The target is ribosome maturation factor RimM.

Target sequence: MTSIKVDTSNHVELGILVKPHGLKGEIKLKLHSPQSDLIFKINEVFVSNLILKIDYCKKVSSGILLKFSSKNNRNAIEGLIGEKIYVDKNVIPEAPYGENYYFELIGSKVVYNNAEIGTLIEIVETKANNIYVIKELDGKEILIPKTKSFIKKFNKDKKILEVILPEVI

Starting minibinder: MKKIDYKLEFMRTKRYSLGQAYHIVDGISSLAVYGVLDKEGNLKLNDDPKFDKDVAKQLKEKVIELIKKNQ

Predicted structure:
């Protein structure tokens, strides 16, 4: 017997399906990047090796509600609660000019004065300026705000992030 | 001591407590000083070098207070 395998090597994890909403198959989605609008721009996702077509996705006061075309009641989505949601990189629309998706940024080599200082491992969202968490070569972490003073250039093709380090006071 | 307009923001992640101080000039907020407290209790204060050192000194104290208040 053979099973159908989904190739996940080219997928991006978007978030977690956290709880049912109502009785008609809506499910609350917690995005890893709450500021991202990517989920509104795609029409198919992967959950638990299932390929699910998105019927609609809407922003509400408490987060994001997602409705799959094939899941029409609360019972139909119970097996999806707690599961991660993925999208194929190949169907992700290009980010607006001057912007980048978190998956493009995380894992980038970080350089300062043409020297590698570490890797971008996390982006912390704040109300005004997001914070880039950089793991330095010695294993210590440094946090720098995403501002013009500290973030100079991102080369998406080479995955290189050019920064200016803050002055410690 | 010169009075400055400022705004503070605090947040916590799994690994850090972060305090940010924004200098406000003509209604425009710019991040001037921020502090990072790790789980081991080490507090590191940083500034944007484009700001006046007197501004940084005043806001440093506000960031320290903010982080300590929220522990």
């Amino acid at each position: 017997m053979t099973s159908i395998k989904v190739d996940t090597s080219n997928h991006v994890e978007l978030g977690i399906l956290v709880k049912p909403h109502g009785l008609k198959g809506e499910i609350k989605l917690k995005l890893h990047s709450p500021q991202s609008d990517l989920i509104f721009k795609i029409n198919e996702v992967f959950v638990s090796n299932l390929i699910l077509k998105i019927d609609y996705c809407k922003k509400v006061s408490s987060g994001i509600l997602l409705k799959f075309s094939s899941k029409n009641n609360r019972n139909a989505i119970e097996g999806l609660i707690g599961e991660k949601i993925y999208v194929d990189k190949n169907v992700i629309p290009e980010a607006p000019y001057g912007e980048n998706y978190y998956f493009e940024l995380i894992g980038s080599k970080v350089v300062y004065n043409n020297a590698e200082i570490g890797t971008l491992i996390e982006i912390v969202e704040t109300k005004a300026n997001n914070i880039y968490v950089i793991k330095e070569l010695d294993g210590k972490e440094i946090l720098i705000p995403k501002t013009k003073s500290f973030i100079k250039k991102f080369n998406k093709d080479k995955k290189i992030l050019e920064v200016i380090l803050p002055e410690v006071i | 001591m010169k009075k400055i307009d400022y705004k503070l923001e605090f947040m916590r992640t799994k690994r850090y407590s972060l305090g940010q101080a924004y200098h406000i000039v003509d209604g425009i907020s710019s991040l001037a000083v921020y502090g990072v407290l790790d789980k081991e209790g080490n507090l590191k204060l940083n500034d944007d070098p484009k700001f006046d050192k007197d501004v940084a000194k005043q806001l440093k104290e506000k960031v320290i207070e903010l982080i300590k208040k929220n522990q």

However plausible they look, the structures and binding effects described here were all computed rather than measured.

The first design replaced the binder's L45 with alanine, and according to the prediction, L45->A bound far worse than the start. In strand 4, L45 had made a backbone hydrogen bond with the target's I169 and rested against that residue. The variant had no reliable pose, but a methyl group probably offered too little hydrophobic surface.

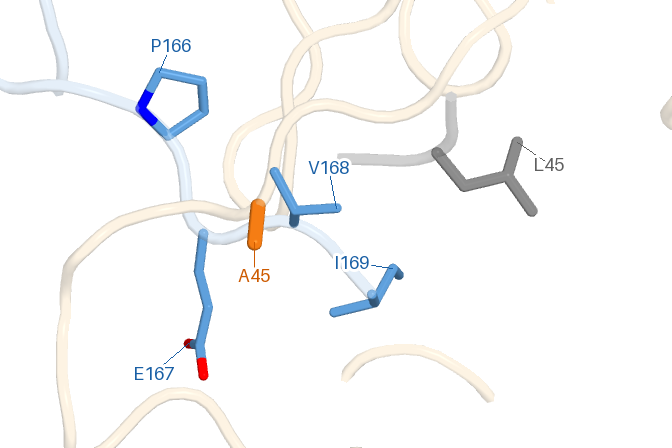
L45->A overlaid on the earlier pose, with the old side chain gray, the new one orange and target residues P166 to I169 blue. Here and below, any dashes link polar atoms that lie close in one sampled model; the text follows the consensus of the predictions, so the two can differ.

With E9->A and L45->W together, predicted affinity was severely compromised. In the binder's strand 1, E9 had hydrogen bonded to the backbone of the target's K127. Alanine cannot make that bond, and tryptophan may have been too bulky beside the target's I169, but no dependable pose emerged and the effects could not be separated.

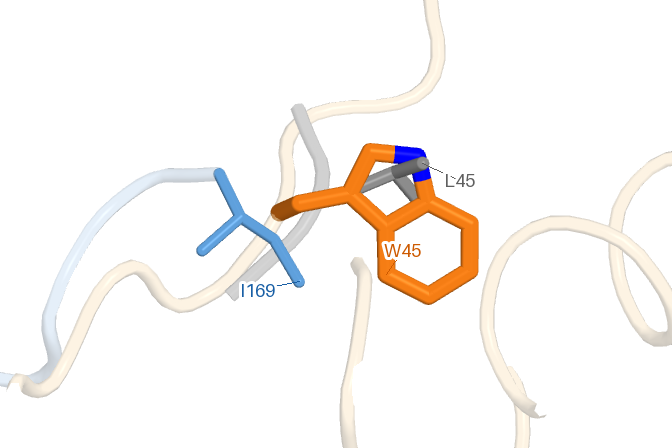
L45->W overlaid on the earlier pose, beside the target's I169.

Once V36->L and K60->V were made, the modelled interaction was badly undermined. The binder's V36, in strand 3, had touched the target's L143, while K60 reached from the helix to the target's I169. Crowding at the first site or lost reach at the second could be responsible, though the variant's placement was too uncertain to tell.

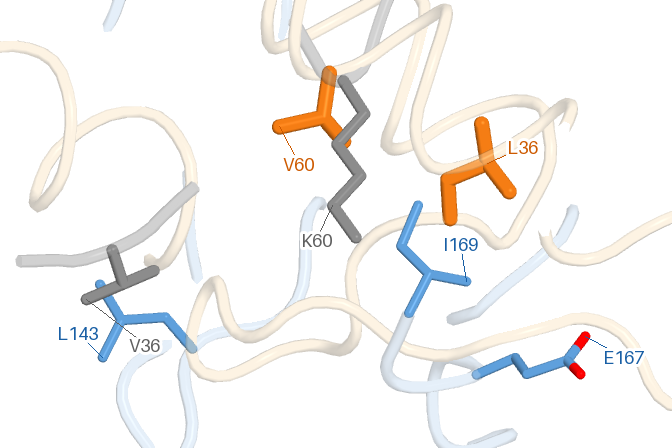
V36->L and K60->V overlaid on the earlier pose, with the target's L143, E167 and I169.

The K44->R variant was predicted to bind about as well as the start. In strand 4, the lysine had no lasting contact with the target, whereas arginine lay against the target's V168. Meanwhile, the binder's V33 and Y34 lost touch with the target's I169 and P166, respectively, perhaps cancelling any gain. The replacement was not kept.

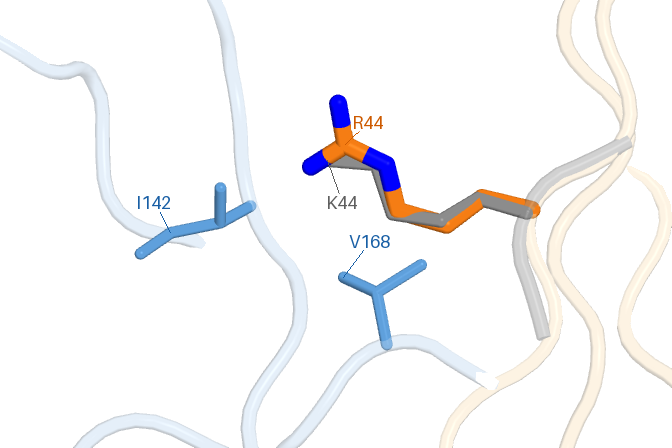
K44->R with the target's I142 and V168.

For V36->W with K53->H, computed affinity fell sharply. The binder's V36 had sat against the target's L143, and K53, in the helix, had formed a salt bridge with the target's E167. No trustworthy pose was found. Tryptophan may not have fitted, and the shorter, mostly neutral histidine would be a poor partner for glutamate.

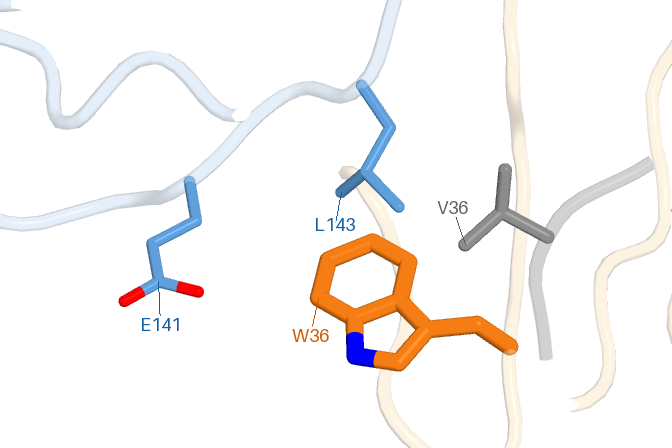
V36->W with the target's E141 and L143.

After Y22->T and Y34->I, the predicted interaction was much weaker. Y22, in the binder's strand 2, had touched the target's A128 and hydrogen bonded to its N129. Y34, in strand 3, had bonded to the backbone of the target's L143 while nestling against L143, P145 and P166. The shorter side chains probably could not span these distances, although the variant could not be placed reliably.

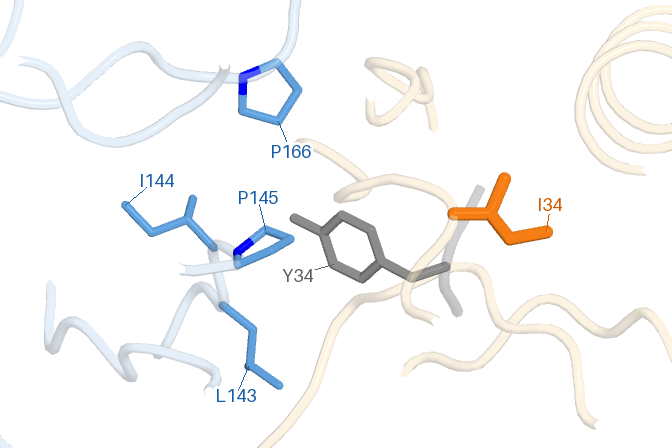
Y34->I with the target's L143, I144, P145 and P166.

According to the prediction, Y16->L bound far worse than the start, which was still the best design so far. From a binder loop, Y16 had hydrogen bonded to the target's E141 and leaned on its L143. Leucine has neither the hydroxyl nor the flat ring, and without a settled pose this design could not show which mattered more.

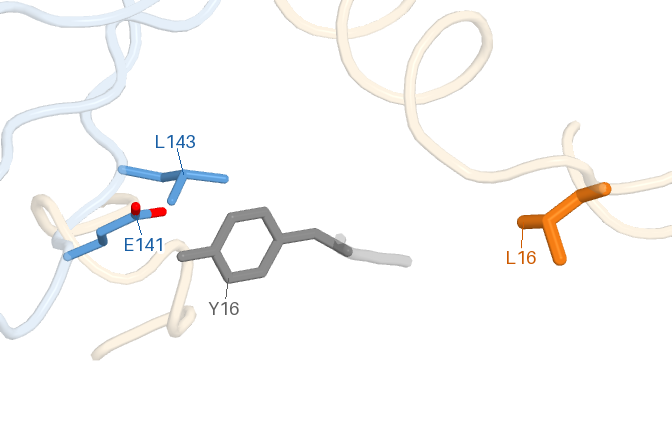
Y16->L overlaid on the earlier pose, with the target's E141 and L143.

With D47->A, predicted affinity improved. In strand 4, D47 had paired its backbone with that of the target's E167, bringing like charges close together. Alanine kept the backbone bond and the contact with the target's I169, so relief of repulsion is the likely explanation. Elsewhere, the binder's S29 took over from Y22 in hydrogen bonding to the target's N129. This became the best design so far.

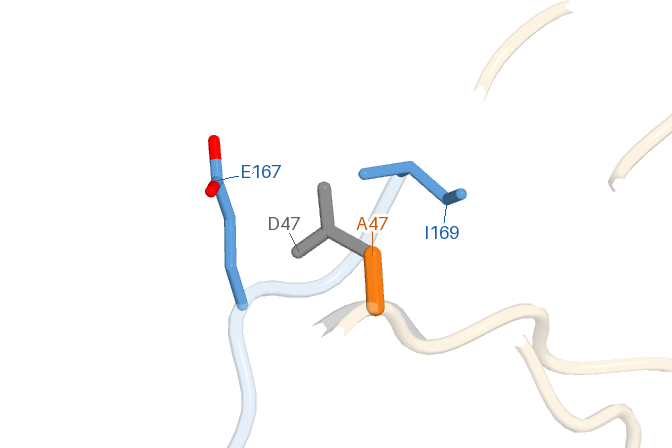
D47->A with the target's E167 and I169.

Once Y34->V was made on that background, the modelled interaction weakened. Valine still touched the target's P145, but lost the tyrosine's contacts with L143 and P166 and its hydrogen bond to the L143 backbone. The binder's N46 picked up a bond to that backbone, apparently too little to compensate, and other contacts fell away elsewhere.

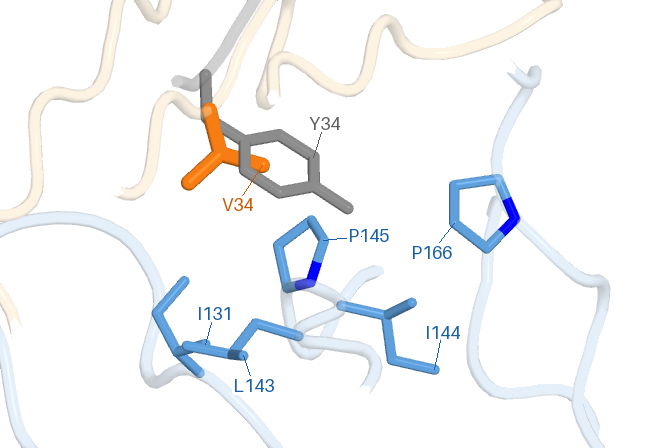
Y34->V with target residues including L143, P145 and P166.

The L45->G variant was predicted to bind far worse than the best design so far. Glycine could in principle keep leucine's backbone bond to the target's I169, but it has no side chain to set against that residue, and its flexibility may have loosened strand 4. No convincing pose was available to confirm this.

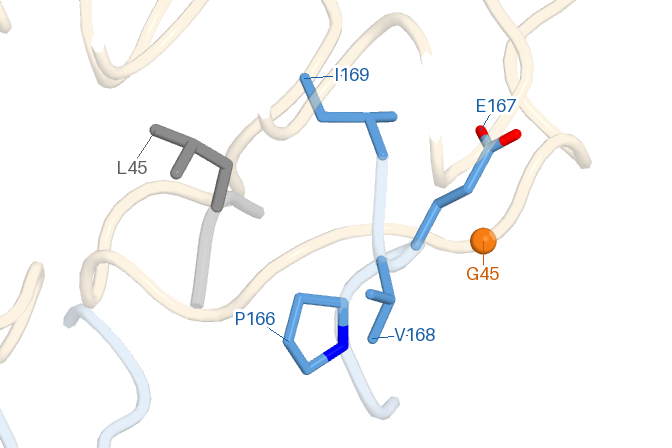
L45->G overlaid on the earlier pose, with target residues P166 to I169.

For M11->V, computed affinity rose. Methionine, in strand 1, had touched the target's V124 and T126. Valine kept only T126, while the binder's Q20 gained a hydrogen bond to the target's N129. The smaller local contact does not explain the gain, but β-branched valine suits strands and may have steadied this one. It was carried forward with A47.

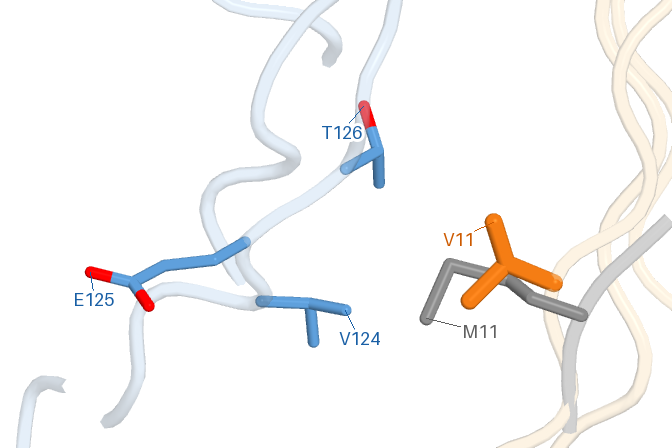
M11->V with the target's V124, E125 and T126.

After L45->E, the predicted interaction was severely undermined. Leucine had held its backbone bond to the target's I169, whereas the variant had no clear binding position. A negative charge was probably unwelcome beside that hydrophobic residue and near the target's acidic E167.

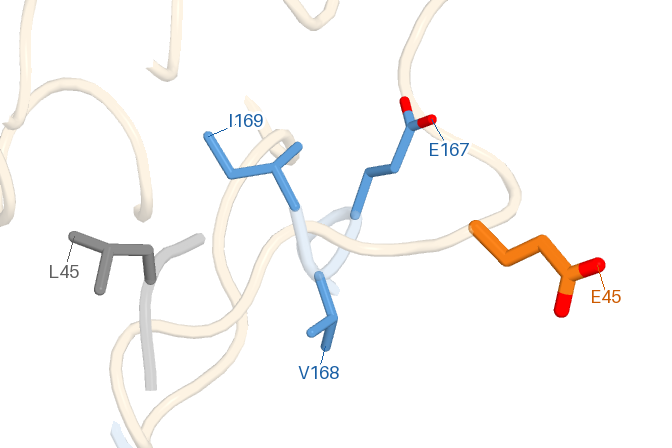
L45->E overlaid on the earlier pose, with the target's E167, V168 and I169.

The prediction had D48->G binding worse than the best design so far. This binder loop aspartate had hydrogen bonded to the target's S149, while glycine only grazed the neighbouring F150. New contacts from the binder's P49 and F51 seemingly did not make up for that bond, or for those its Q20 lost with the target's T126 and N129.

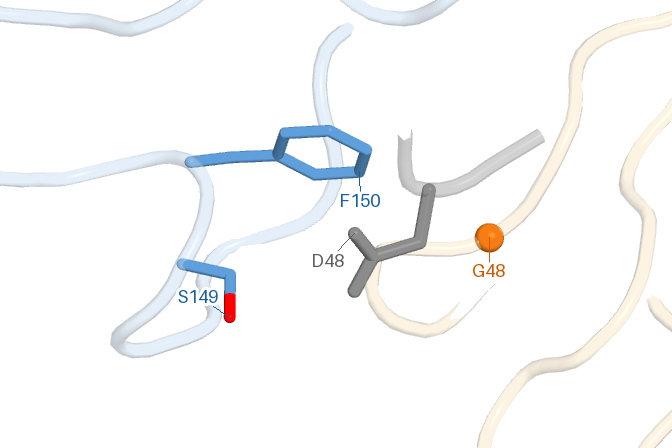
D48->G with the target's S149 and F150.

With S29->H, predicted affinity was essentially unaltered. Serine, in strand 3, had hydrogen bonded to the target's N129, and histidine made no persistent contact, suggesting that this bond was dispensable. The binder kept S29.

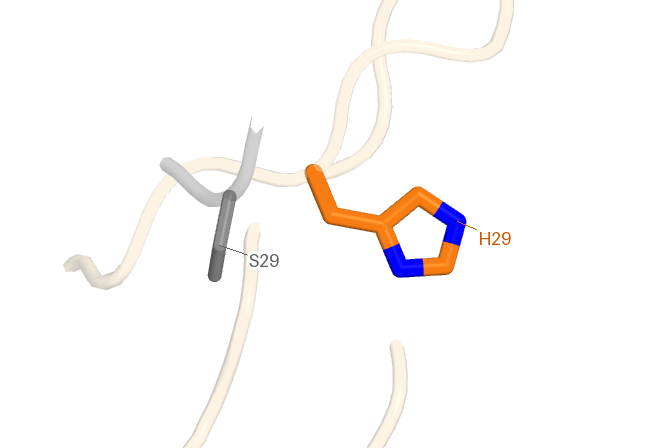
S29->H with the earlier binder overlaid on the new pose and no target residue near enough to draw.

Once E9->M and Y16->F were made, the modelled interaction stayed about as strong as in the best design so far. M9 gave up hydrogen bonds to the backbone of the target's K127 and A128, resting on A128 instead. F16 lost the bond to the target's E141 but lay against its V124 and L143. Set beside Y16->L, this suggests the ring mattered more than the hydroxyl, although M9 may have compensated. Neither replacement was kept.

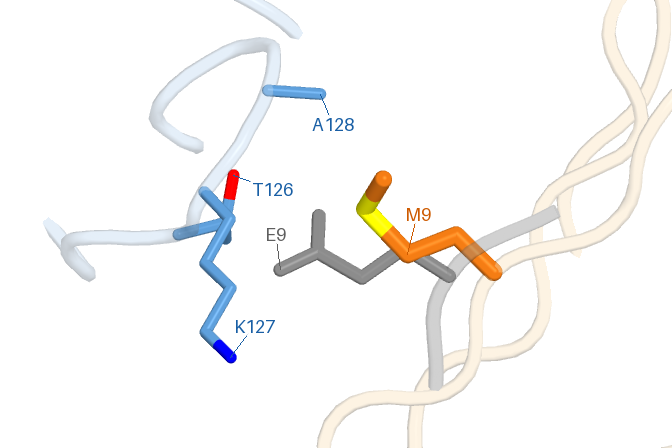
E9->M with the target's T126, K127 and A128.

According to the prediction, Q20->T bound far worse. From strand 2, glutamine had hydrogen bonded to the target's T126 and to both the side chain and backbone of its N129. Threonine may have been too short to reach them, or awkward because of its branching, but the uncertain pose left the cause open.

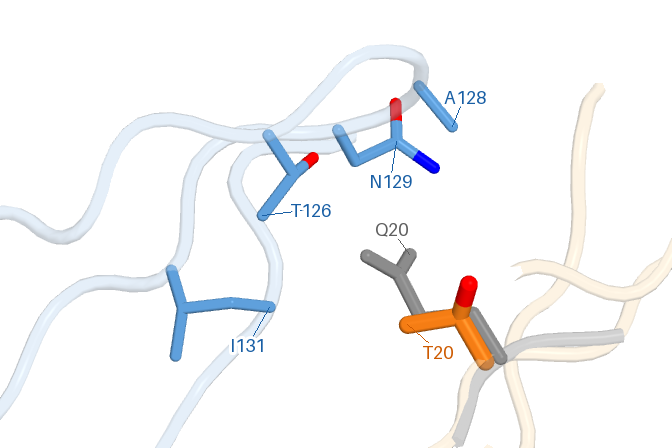
Q20->T with the target's T126, A128, N129 and I131.

For R15->Y, computed affinity was compromised. The binder's loop arginine had formed salt bridges with the target's E122 and E141, whereas tyrosine found no stable partner. That acidic patch appears to favor a positive charge.

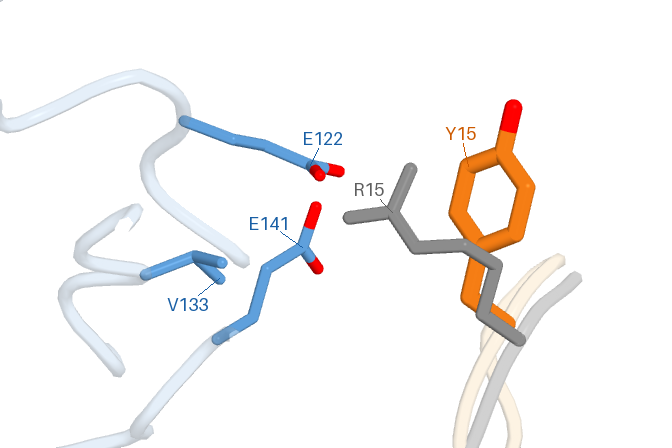
R15->Y with the target's E122, V133 and E141.

After D52->S and A56->K, the predicted interaction was strengthened. In the helix, A56 had only brushed the target's I169, while lysine formed a salt bridge with its E167. Loop position 52 had no consistent target contact before or after, though removing its negative charge may also have helped, so neither replacement earns sole credit. The binder's Y22 regained its bond to the target's N129 as Q20 lost its bonds there and to T126. Both replacements were kept.

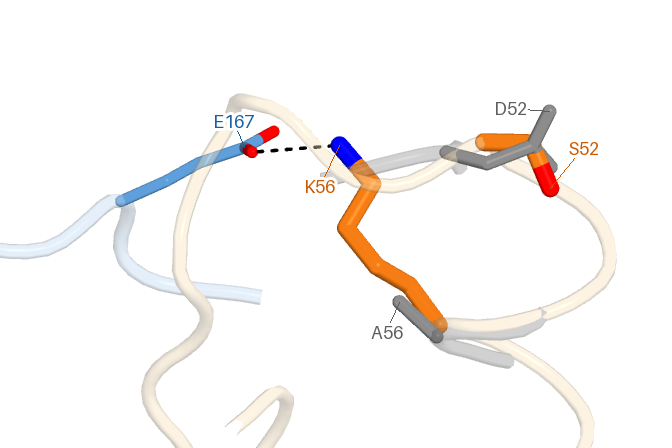
A56->K and D52->S with the target's E167.

The D48->N variant was predicted to bind worse than this new best design so far. Asparagine stayed against the target's F150 but lost the hydrogen bond to its S149, and the binder's E9, Y16 and Y22 also shed contacts. Since asparagine is close to aspartate in size, and glycine had lost the same bond, the carboxylate was probably the better acceptor for that serine.

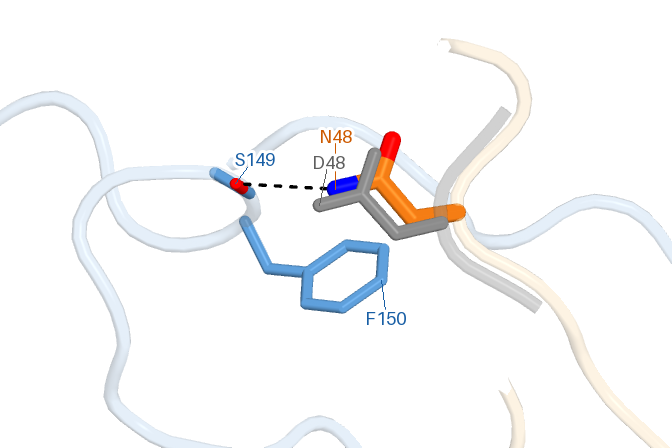
D48->N with the target's S149 and F150.

The best design overall combined M11->V, D47->A, D52->S and A56->K. It had a confidently modelled interface and was predicted to bind far better than the start.

Final sequence: MKKIDYKLEFVRTKRYSLGQAYHIVDGISSLAVYGVLDKEGNLKLNADPKFSKDVKKQLKEKVIELIKKNQ

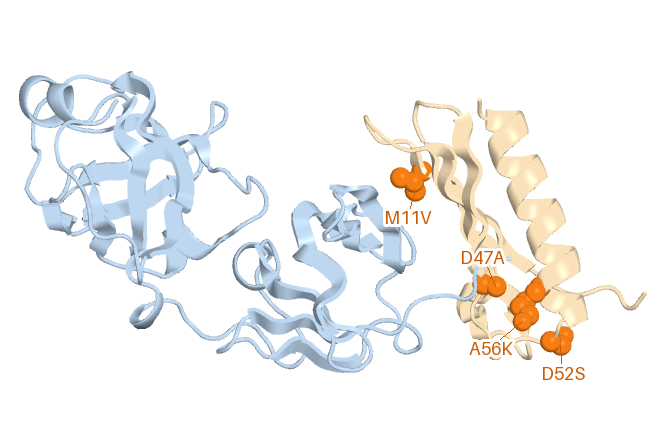
The final complex, with the target pale blue, the binder pale orange and the side chains that differ from the start as orange spheres.

Taken together, the predictions favor a binder whose strand 4 pairs with the backbone of the target's E167 and I169. Binder position 45 did best with leucine, a medium-sized hydrophobic residue. Tiny or acidic side chains there were very costly, as was a design containing tryptophan. Around the target's E167, the predictions favor removing negative charge and supplying positive charge, with alanine at binder position 47 and the pairing of serine at 52 with lysine at 56.

On the target's hydrophobic surface around L143 and P145, they favor aromatic rings over aliphatic substitutes: tyrosine at binder position 34, where it also bonds to the target's backbone, and tyrosine or perhaps phenylalanine at 16. Valine looks safest at binder position 36, although larger residues were tried only alongside other replacements, and it was preferred to methionine at 11.

Among the polar contacts, the predictions favor arginine at binder position 15, facing the target's E122 and E141, and aspartate at 48, facing its S149, so acidic residues should not be stripped indiscriminately. They also favor glutamine over threonine at binder position 20, even though its hydrogen bonds came and went, a reminder that contacts alone do not always show which side chains can be spared.